# Swapping side chains in an antibody against a Rieske protein

The surface this antibody covers spans strands, loops and helical turns, mixing charged side chains, many of them acidic, with phenylalanines and methionines. It belongs to a Rieske domain-containing protein from Burkholderiales.

Target sequence: MQQNEKWEAACDAADFDGEEMMECRAGERDVLLVRLGDRIVACPAICPHLEERLAFGFADGNVLTCSKHLWQWDLDTGDPMGVAEKRLAVAPVRIENGKIFVDTGPLACGDH

Starting antibody Fv: VH: QVQLQESGPGLVKPSETLSLTCTVSGFSVKHRGLHWVRQAPGKGLEWLGVIAFKGETHYNTPFTSRLTISVDTSKNQFSLKLSSVTAADTAVYYCARQVNASFDHWGQGTLVTVSS VL: EIVLTQSPDFQSVTPKEKVTITCRASQSVGQFFHWYQQKPDQSPKLLIKHVSTLESGIPSRFSGSGSGTDFTLTINSLEAEDAATYYCQQRLGRSSTFGQGTKLEIK

Structure prediction before any mutation:
Amino acid sequence: MQQNEKWEAACDAADFDGEEMMECRAGERDVLLVRLGDRIVACPAICPHLEERLAFGFADGNVLTCSKHLWQWDLDTGDPMGVAEKRLAVAPVRIENGKIFVDTGPLACGDH
Amino acid sequence: QVQLQESGPGLVKPSETLSLTCTVSGFSVKHRGLHWVRQAPGKGLEWLGVIAFKGETHYNTPFTSRLTISVDTSKNQFSLKLSSVTAADTAVYYCARQVNASFDHWGQGTLVTVSS
Amino acid sequence: EIVLTQSPDFQSVTPKEKVTITCRASQSVGQFFHWYQQKPDQSPKLLIKHVSTLESGIPSRFSGSGSGTDFTLTINSLEAEDAATYYCQQRLGRSSTFGQGTKLEIK
């Protein structure tokens, strides 16, 4: 990996237990946690297209849909889908000692 | 499990401020969109506004000058204040939680009557 | 503002019949469209999310369909407990609107 890992504490795991999506702050970044089956990923809290909170959208399977202009992304890869023209950064998540950590390294690349 | 419960005065005088609190259990108010919706007697549902992560708010246009939604994370509560009320503000007020763009849990509602 | 217009406003229905309620949006809302049931003196209850996905615990006689601006709620074999007012909702962007409601009465 050309980008160093930067694990940041985000929130208590109990706060996300049983939830599909949740915003939190990881280090200096606002992130959206999304449950994908048995795993959790993170992405930026704000849509890369326009200043809209991705938490106002929804996830169905691996697909996140932004509520404003209906841009979509595959959360396994960050690839744009449909009318989306930009990638969405996707970051690893892990749970340790009852806390959720996000590797914010991938979120620093590219466009912010 | 997940529960929301509205509380506050049932009677408010015209020109005063209507103030309600939604007490939440089963989840944290800190991390998601939390909405207020009202329903005048015999009428439909009217969305008032939302408070989101970090206290960001968005209000329905007719209410932007009168409505304040706030959150108290230490009490796991969020609140509504509506200033300069008239009889037209008489309604049942609901709080609701947003998950995946829908309102999956609602409070029981509380009737607020605006009357002299 | 996105206006949702339901039809009909009121309907008196017989048990076991199929009931159809429509909702038209003033602009496309994608799948940011939901249906709620409200029984007398109760809070609204989510029935169908994202146009057609049945919420957990909701009977299979309820279904939703549609796309773009035209949406339909169907109750395939009405039961007495389905007497309620039904609201459509759009949640596009930062705000929301509800349809004016459709009241179903039994008999």
């Amino acid at each position: 990996m050309q980008q160093n890992e930067k694990w940041e504490a985000a929130c208590d795991a109990a706060d996300f237990d049983g939830e599909e999506m949740m915003e939190c702050r990881a280090g200096e970044r606002d992130v959206l946690l999304v449950r994908l089956g048995d795993r959790i990923v993170a992405c930026p809290a704000i849509c890369p297209h326009l200043e809209e909170r991705l938490a106002f959208g929804f996830a169905d399977g691996n697909v996140l849909t932004c509520s404003k202009h209906l841009w979509q992304w595959d959360l396994d890869t960050g690839d744009p889908m449909g009318v989306a023209e930009k990638r969405l950064a996707v970051a690893p998540v892990r749970i340790e000692n009852g806390k959720i950590f996000v590797d914010t390294g991938p979120l620093a690349c590219g466009d912010h | 499990q997940v529960q929301l419960q509205e509380s506050g005065p049932g009677l408010v005088k015209p020109s005063e401020t209507l103030s309600l609190t939604c007490t939440v259990s089963g989840f944290s108010v800190k991390h998601r969109g939390l909405h207020w919706v009202r329903q005048a007697p015999g009428k439909g549902l009217e969305w008032l506004g939302v408070i989101a992560f970090k206290g960001e708010t968005h209000y329905n246009t007719p209410f932007t000058s009168r409505l304040t939604i706030s959150v108290d994370t230490s009490k796991n509560q969020f609140s509504l204040k509506l200033s300069s009320v008239t009889a037209a503000d008489t309604a049942v007020y609901y709080c609701a939680r947003q998950v995946n763009a829908s309102f999956d849990h609602w409070g029981q509602g509380t009737l607020v009557t605006v009357s002299s | 503002e996105i206006v949702l217009t339901q039809s009909p406003d009121f309907q008196s229905v017989t048990p076991k019949e199929k009931v159809t309620i429509t909702c038209r949006a003033s602009q496309s809302v994608g799948q940011f469209f939901h249906w709620y049931q409200q029984k007398p003196d109760q809070s609204p209850k989510l029935l169908i999310k994202h146009v057609s996905t049945l919420e957990s615990g909701i009977p299979s006689r309820f279904s939703g369909s549609g796309s773009g601006t035209d949406f339909t709620l169907t109750i395939n074999s009405l039961e007495a407990e389905d007497a309620a007012t039904y609201y459509c909702q759009q949640r596009l962007g930062r705000s929301s609107t509800f349809g004016q409601g459709t009241k179903l009465e039994i008999k």

All structures and binding outcomes here are computer predictions, based on how a model rates the interface rather than on measurement. Each variant is built from and compared with the best design so far, called the reference. Antibody residues are marked heavy or light, and numbering runs sequentially along each chain.

## Heavy S28K

What does lysine do in place of this CDR-H1 serine? It makes the antibody more likely to bind, by the model, and the variant becomes the reference. Serine only grazes target Asp15, whereas the longer, positively charged lysine rests against it and forms a salt bridge, the probable source of the gain.

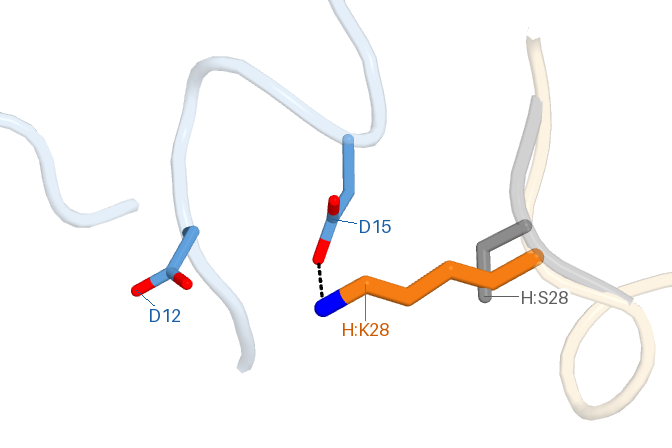
Heavy S28K is shown with the old side chain in gray, the new one in orange, and target Asp12 and Asp15 in blue. Each close-up shows one of several predicted models, with close polar atoms joined by dashes; only those that persist from model to model count as bonds in the text.

## Light G93L

How does leucine compare with glycine in CDR-L3? The model finds this variant less likely to bind. Leucine adds contact with target Lys68 and keeps the backbone-to-backbone hydrogen bond with target Ser67, but glycine's other bond to that serine disappears. The nonpolar contact may be a poor trade.

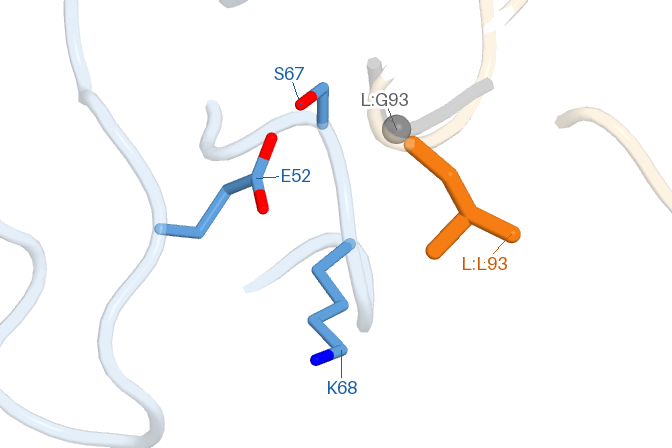
Light G93L appears with target Glu52, Ser67 and Lys68.

## Heavy A52M

What if this CDR-H2 alanine grows into methionine? Predicted binding becomes less likely. Both side chains touch target Phe56, but with methionine, heavy Lys54 stops packing against target Asp30, and light Arg94 against Phe56. The extra bulk probably displaces its neighbours.

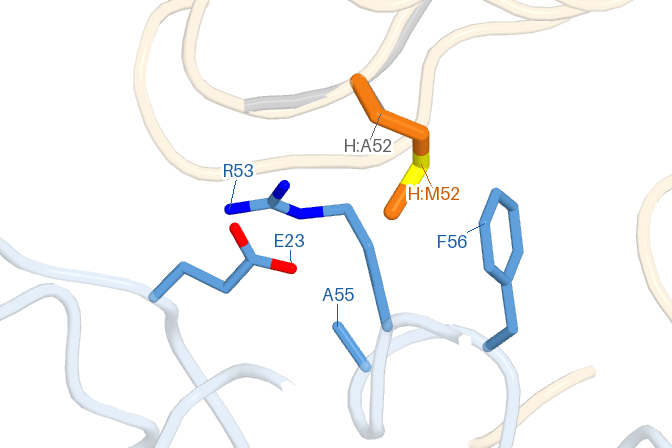
Heavy A52M sits among target Glu23, Arg53, Ala55 and Phe56.

## Light R94L

Does the charge at this CDR-L3 position matter? With leucine, the antibody is less likely to bind, by the model. Leucine lies against target Glu52 and Phe56 but cannot make arginine's salt bridge to Glu52. That loss seems to outweigh a new contact between heavy Val50 and target Phe56.

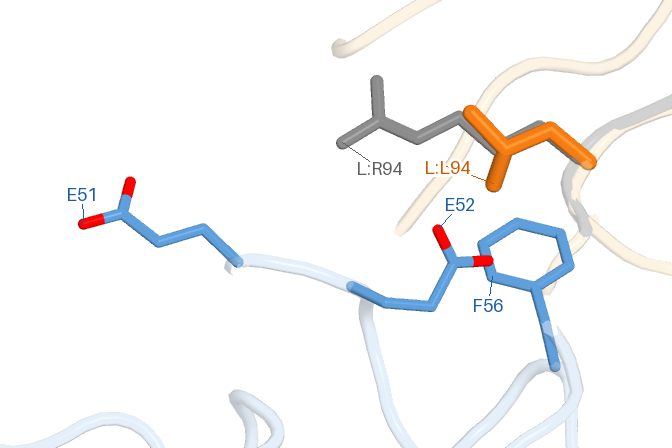
Light R94L is drawn with target Glu51, Glu52 and Phe56.

## Heavy N100L

Can leucine stand in for this CDR-H3 asparagine? The model rates binding as less likely. Asparagine touches target Phe58 while hydrogen bonding to target Glu20 and the backbone of target Ala59. Leucine packs against target Glu20, Met21 and Phe58 without those bonds, suggesting that filling the space is not enough.

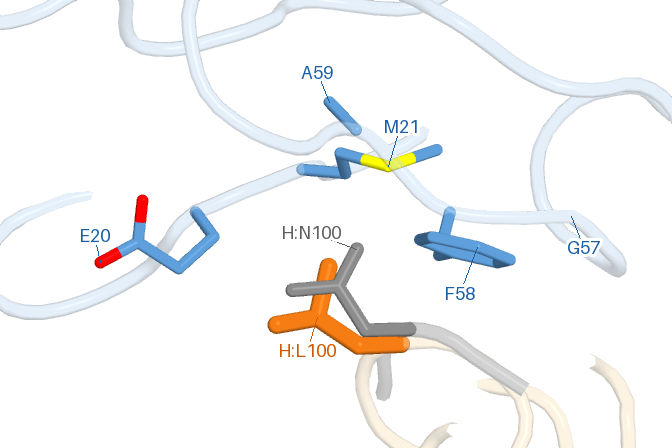
Heavy N100L faces target Glu20, Met21, Phe58 and Ala59.

## Light R91K

What comes of exchanging one positive residue for another in CDR-L3? The predicted chance of binding holds steady, and the reference stays. Either side chain only brushes target Phe56 and Ser67. Heavy Gln98 loses its hydrogen bond to the backbone of target Ala55, at no evident cost.

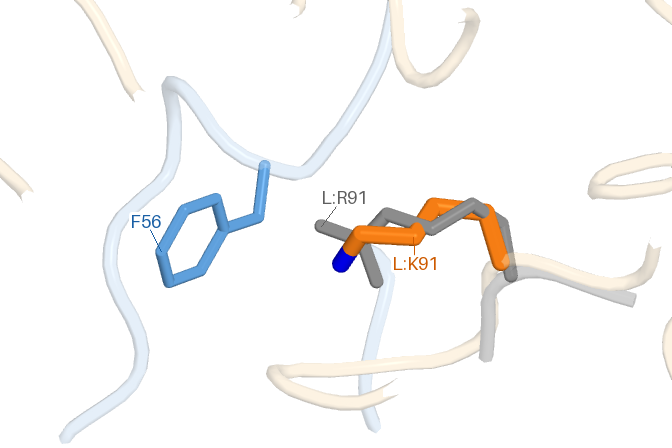
Light R91K is shown beside target Phe56.

## Heavy S102R

How does arginine fare in place of this CDR-H3 serine? The variant is more likely to bind, by the model, and the swap is carried forward. Serine has no lasting contact with the target, while arginine reaches target Glu20 to form a salt bridge. Heavy Val99 also settles against that glutamate, which may add to the benefit.

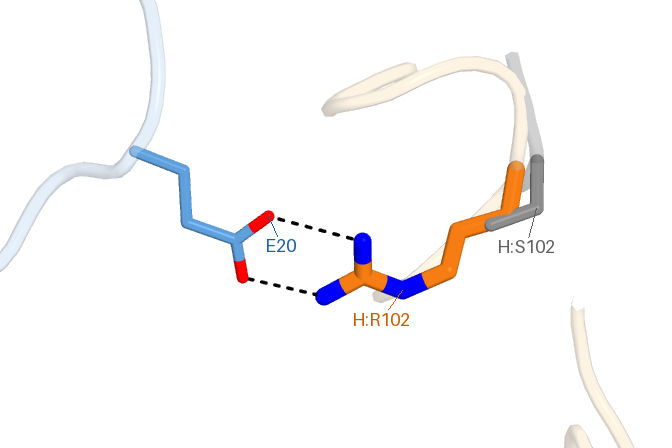
Heavy S102R appears next to target Glu20.

## Heavy G26Y

What does an aromatic ring do at this CDR-H1 position? Binding is about as likely as before in the model, so glycine stays. Neither residue makes steady contact with the target, which probably explains the tie, although heavy Phe53 does pick up contact with target Arg25.

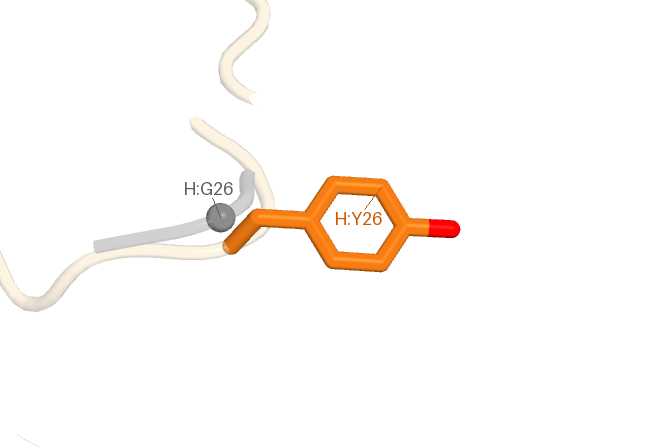
Heavy G26Y is shown with no target residue near enough to draw.

## Heavy G33P

And proline for another CDR-H1 glycine? The model judges this variant more likely to bind, making it the reference. Proline meets target Phe56, where glycine made no stable contact. Heavy Val50 also packs there, light Arg91 hydrogen bonds to the Phe56 backbone, and heavy His31 gains a backbone-to-backbone bond with target Glu23.

Heavy Arg32 loses packing against target Glu19, and light Arg94 a bond to the backbone of target Glu51. A snugger fit, and perhaps a stiffer loop, appear to outweigh these losses.

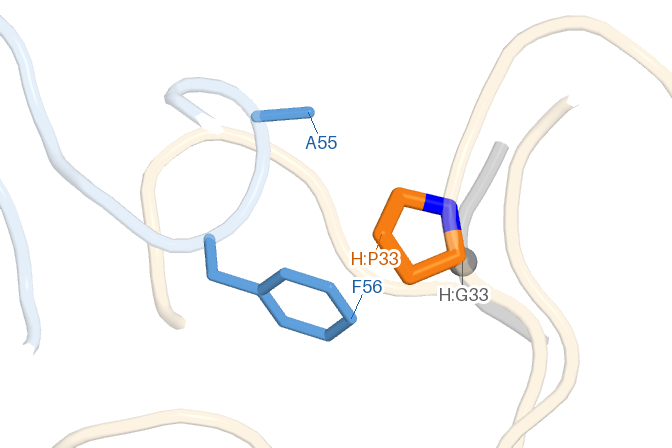
Heavy G33P lies beside target Ala55 and Phe56.

## Heavy V99N

What if this CDR-H3 valine turns polar? The predicted likelihood of binding hardly moves, and valine is kept. Valine leans on target Glu20, while asparagine only skims that stretch. Heavy Asn100 gains packing against target Glu20 and Ala59, but heavy Ala101 loses its backbone bond to target Gly57, so the effects may cancel.

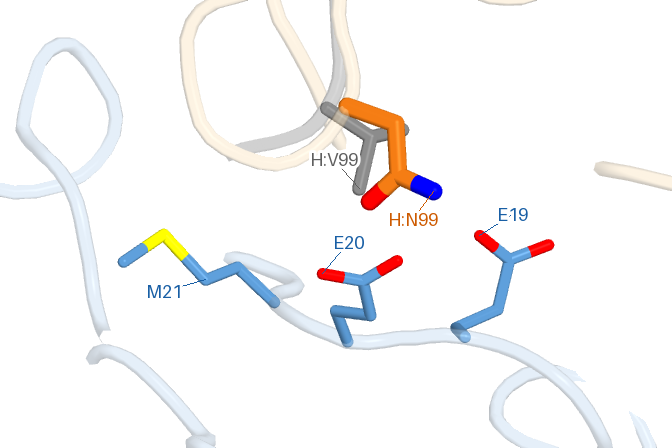
Heavy V99N is drawn with target Glu19, Glu20 and Met21.

## Heavy P33F, heavy A52D and light K49N

How do these swaps work together? By the model, the variant is far less likely to bind. Heavy Phe33 contacts target Ala55 as well as Phe56, while heavy Asp52 leaves Phe56 for a salt bridge with target Arg53. Heavy Val50 also loses hold of Phe56.

Light position 49, in the framework, has no steady target contact either way. Bulk and charge around target Phe56 are plausible causes, but no single swap can be blamed.

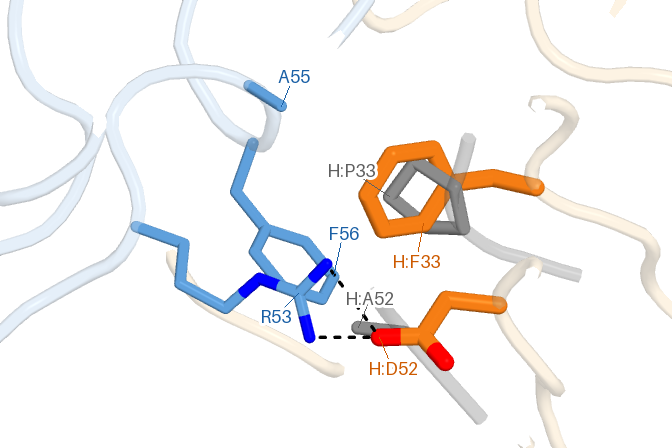
Heavy P33F and A52D appear with target Arg53, Ala55 and Phe56.

## Heavy H31R

Is arginine or histidine preferred here in CDR-H1? Arginine leaves the antibody less likely to bind in the model. It keeps histidine's contacts with target Met22 and Glu23 and adds a salt bridge to target Asp15, but gives up target Cys24. Since heavy Lys28 already pairs with Asp15, the bridge may not repay the lost packing.

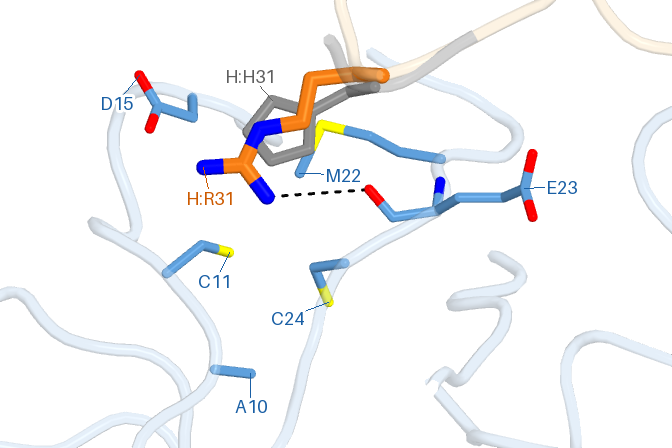
Heavy H31R sits near target Asp15, Met22, Glu23 and Cys24.

## Light G93H

How does histidine do at this CDR-L3 glycine? The model sees binding as about equally likely, so glycine remains. Histidine touches target Lys68, as leucine did, but preserves the hydrogen bonding to target Ser67 and adds a bond to target Glu52. That may explain why it is tolerated, though light Arg94 loses its packing against Glu52.

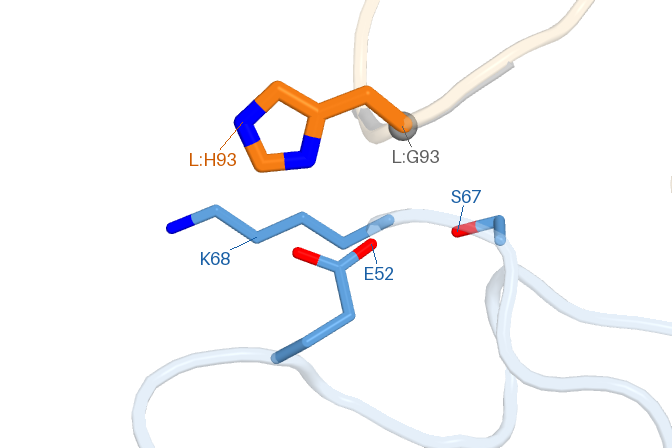
Light G93H is shown with target Glu52, Ser67 and Lys68.

## Heavy R32K, heavy N100A and light Q31V

What happens when CDR-H1, CDR-H3 and CDR-L1 change at once? Predicted binding becomes much less likely. Heavy Lys32 retains the salt bridge to target Glu19, and light Val31 still touches target Phe58. Heavy Ala100 also keeps Phe58 but drops the hydrogen bonds to target Glu20 and Ala59. This echoes heavy N100L, although the other swaps may share responsibility.

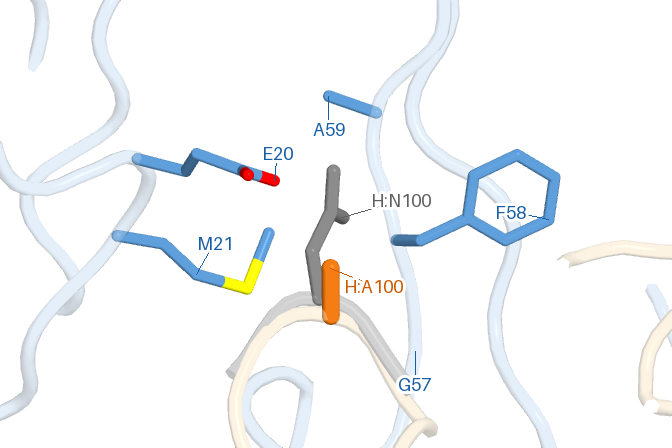
Heavy N100A faces target Glu20, Phe58 and Ala59.

## Heavy Q98M

Can methionine replace this CDR-H3 glutamine? By the model, the variant is about as likely to bind as the reference, which stays in place. A hydrogen bond to the backbone of target Ala55 gives way to packing against target Phe56, which heavy His58 now touches too. The exchange looks roughly even.

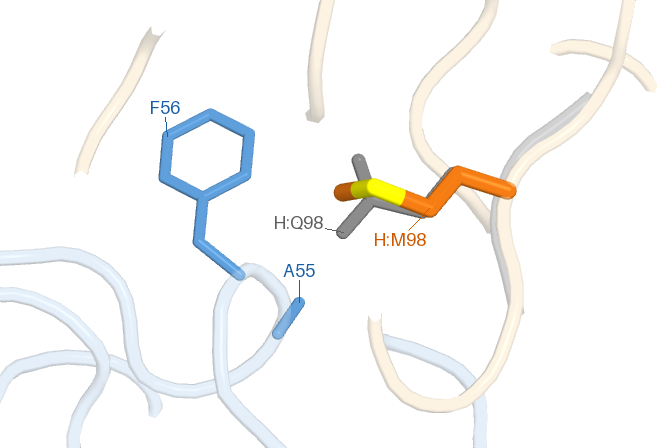
Heavy Q98M lies near target Ala55 and Phe56.

## Heavy R32Y, F53W and H58D

What does this combination across CDR-H1 and CDR-H2 do? It is more likely to bind, by the model, and becomes the reference. Heavy Tyr32 trades a salt bridge with target Glu19 for packing against target Met22. Heavy Trp53 covers the same residues as phenylalanine, and its ring NH allows a hydrogen bond to target Asp30, against which heavy Lys54 no longer packs.

Heavy position 58 has no persistent target contact before or after. The gain belongs to the set, since none of these swaps is tested alone.

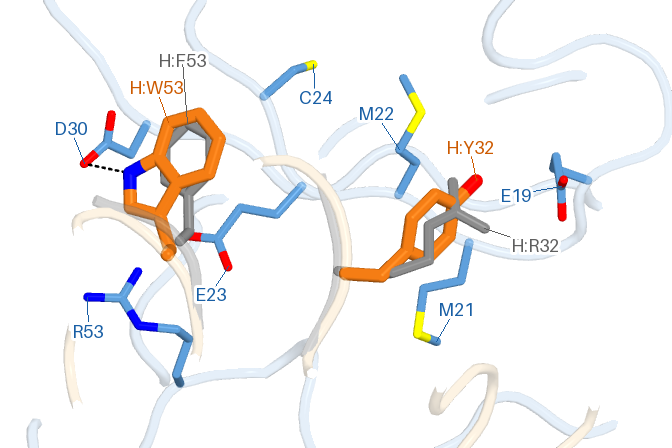
Heavy F53W and R32Y appear with target Glu19, Met22, Glu23, Cys24, Asp30 and Arg53.

## Heavy K28R, heavy N100S and light R94E

How does this trio compare with the reference? The model considers it less likely to bind. Heavy Arg28 bridges to target Asp12 as well as Asp15, while heavy Ser100 keeps the bond to target Ala59 but loses the one to target Glu20. Light Glu94 puts a negative charge beside target Glu52, where arginine made a salt bridge. The latter changes fit earlier losses at those positions, though their shares cannot be separated.

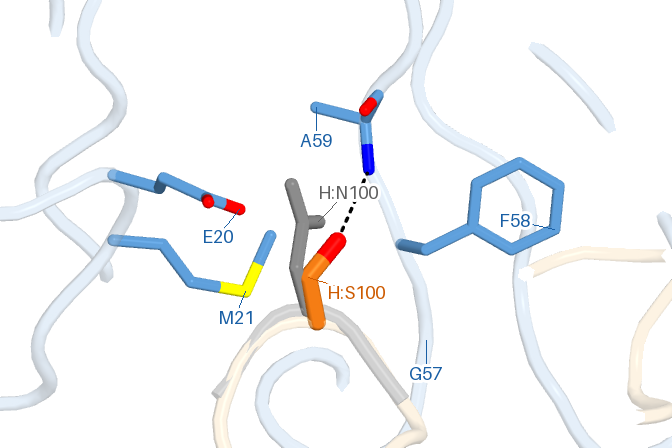
Heavy N100S is drawn with target Glu20, Phe58 and Ala59.

## What this target wants from a binder

The best design carries heavy S28K, R32Y, G33P, F53W, H58D and S102R, with the light chain unchanged. By the model, it is far more likely to bind than the start, and its interface is predicted with confidence.

Final sequence: VH: QVQLQESGPGLVKPSETLSLTCTVSGFKVKHYPLHWVRQAPGKGLEWLGVIAWKGETDYNTPFTSRLTISVDTSKNQFSLKLSSVTAADTAVYYCARQVNARFDHWGQGTLVTVSS VL: EIVLTQSPDFQSVTPKEKVTITCRASQSVGQFFHWYQQKPDQSPKLLIKHVSTLESGIPSRFSGSGSGTDFTLTINSLEAEDAATYYCQQRLGRSSTFGQGTKLEIK

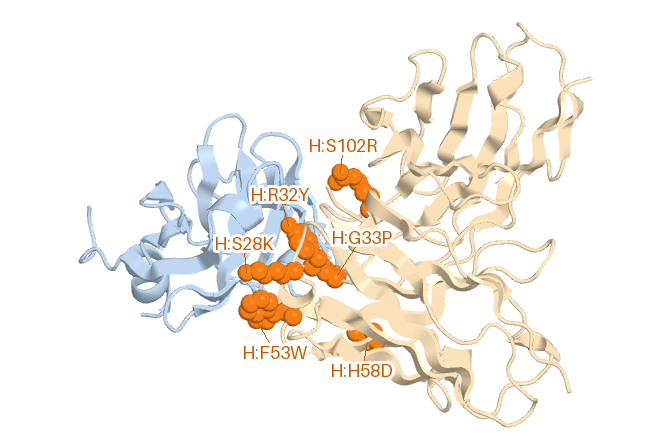
The final complex shows the target in pale blue and the antibody in pale orange, with side chains that differ from the start as orange spheres.

The predictions favor long, positive side chains facing the target's acids: heavy Lys28 at Asp15, heavy Arg102 at Glu20 and light Arg94 at Glu52. Around target Phe56, they favor compact nonpolar residues, namely heavy Pro33, Val50 and Ala52.

Heavy position 100 appears to need a polar side chain such as asparagine, able to bond with both target Glu20 and Ala59. Rings supply much of the remaining cover: heavy His31 and Tyr32 on target Met22, heavy Trp53 near target Asp30, and light Phe32 and His50 on target Phe58.

The predictions argue against extra bulk at heavy 52, nonpolar replacements at heavy 100, leucine at light 93 and loss of the positive charge at light 94. They favor a new salt bridge where a position has little contact to lose, and give no reward for one that costs existing packing, as at heavy 31.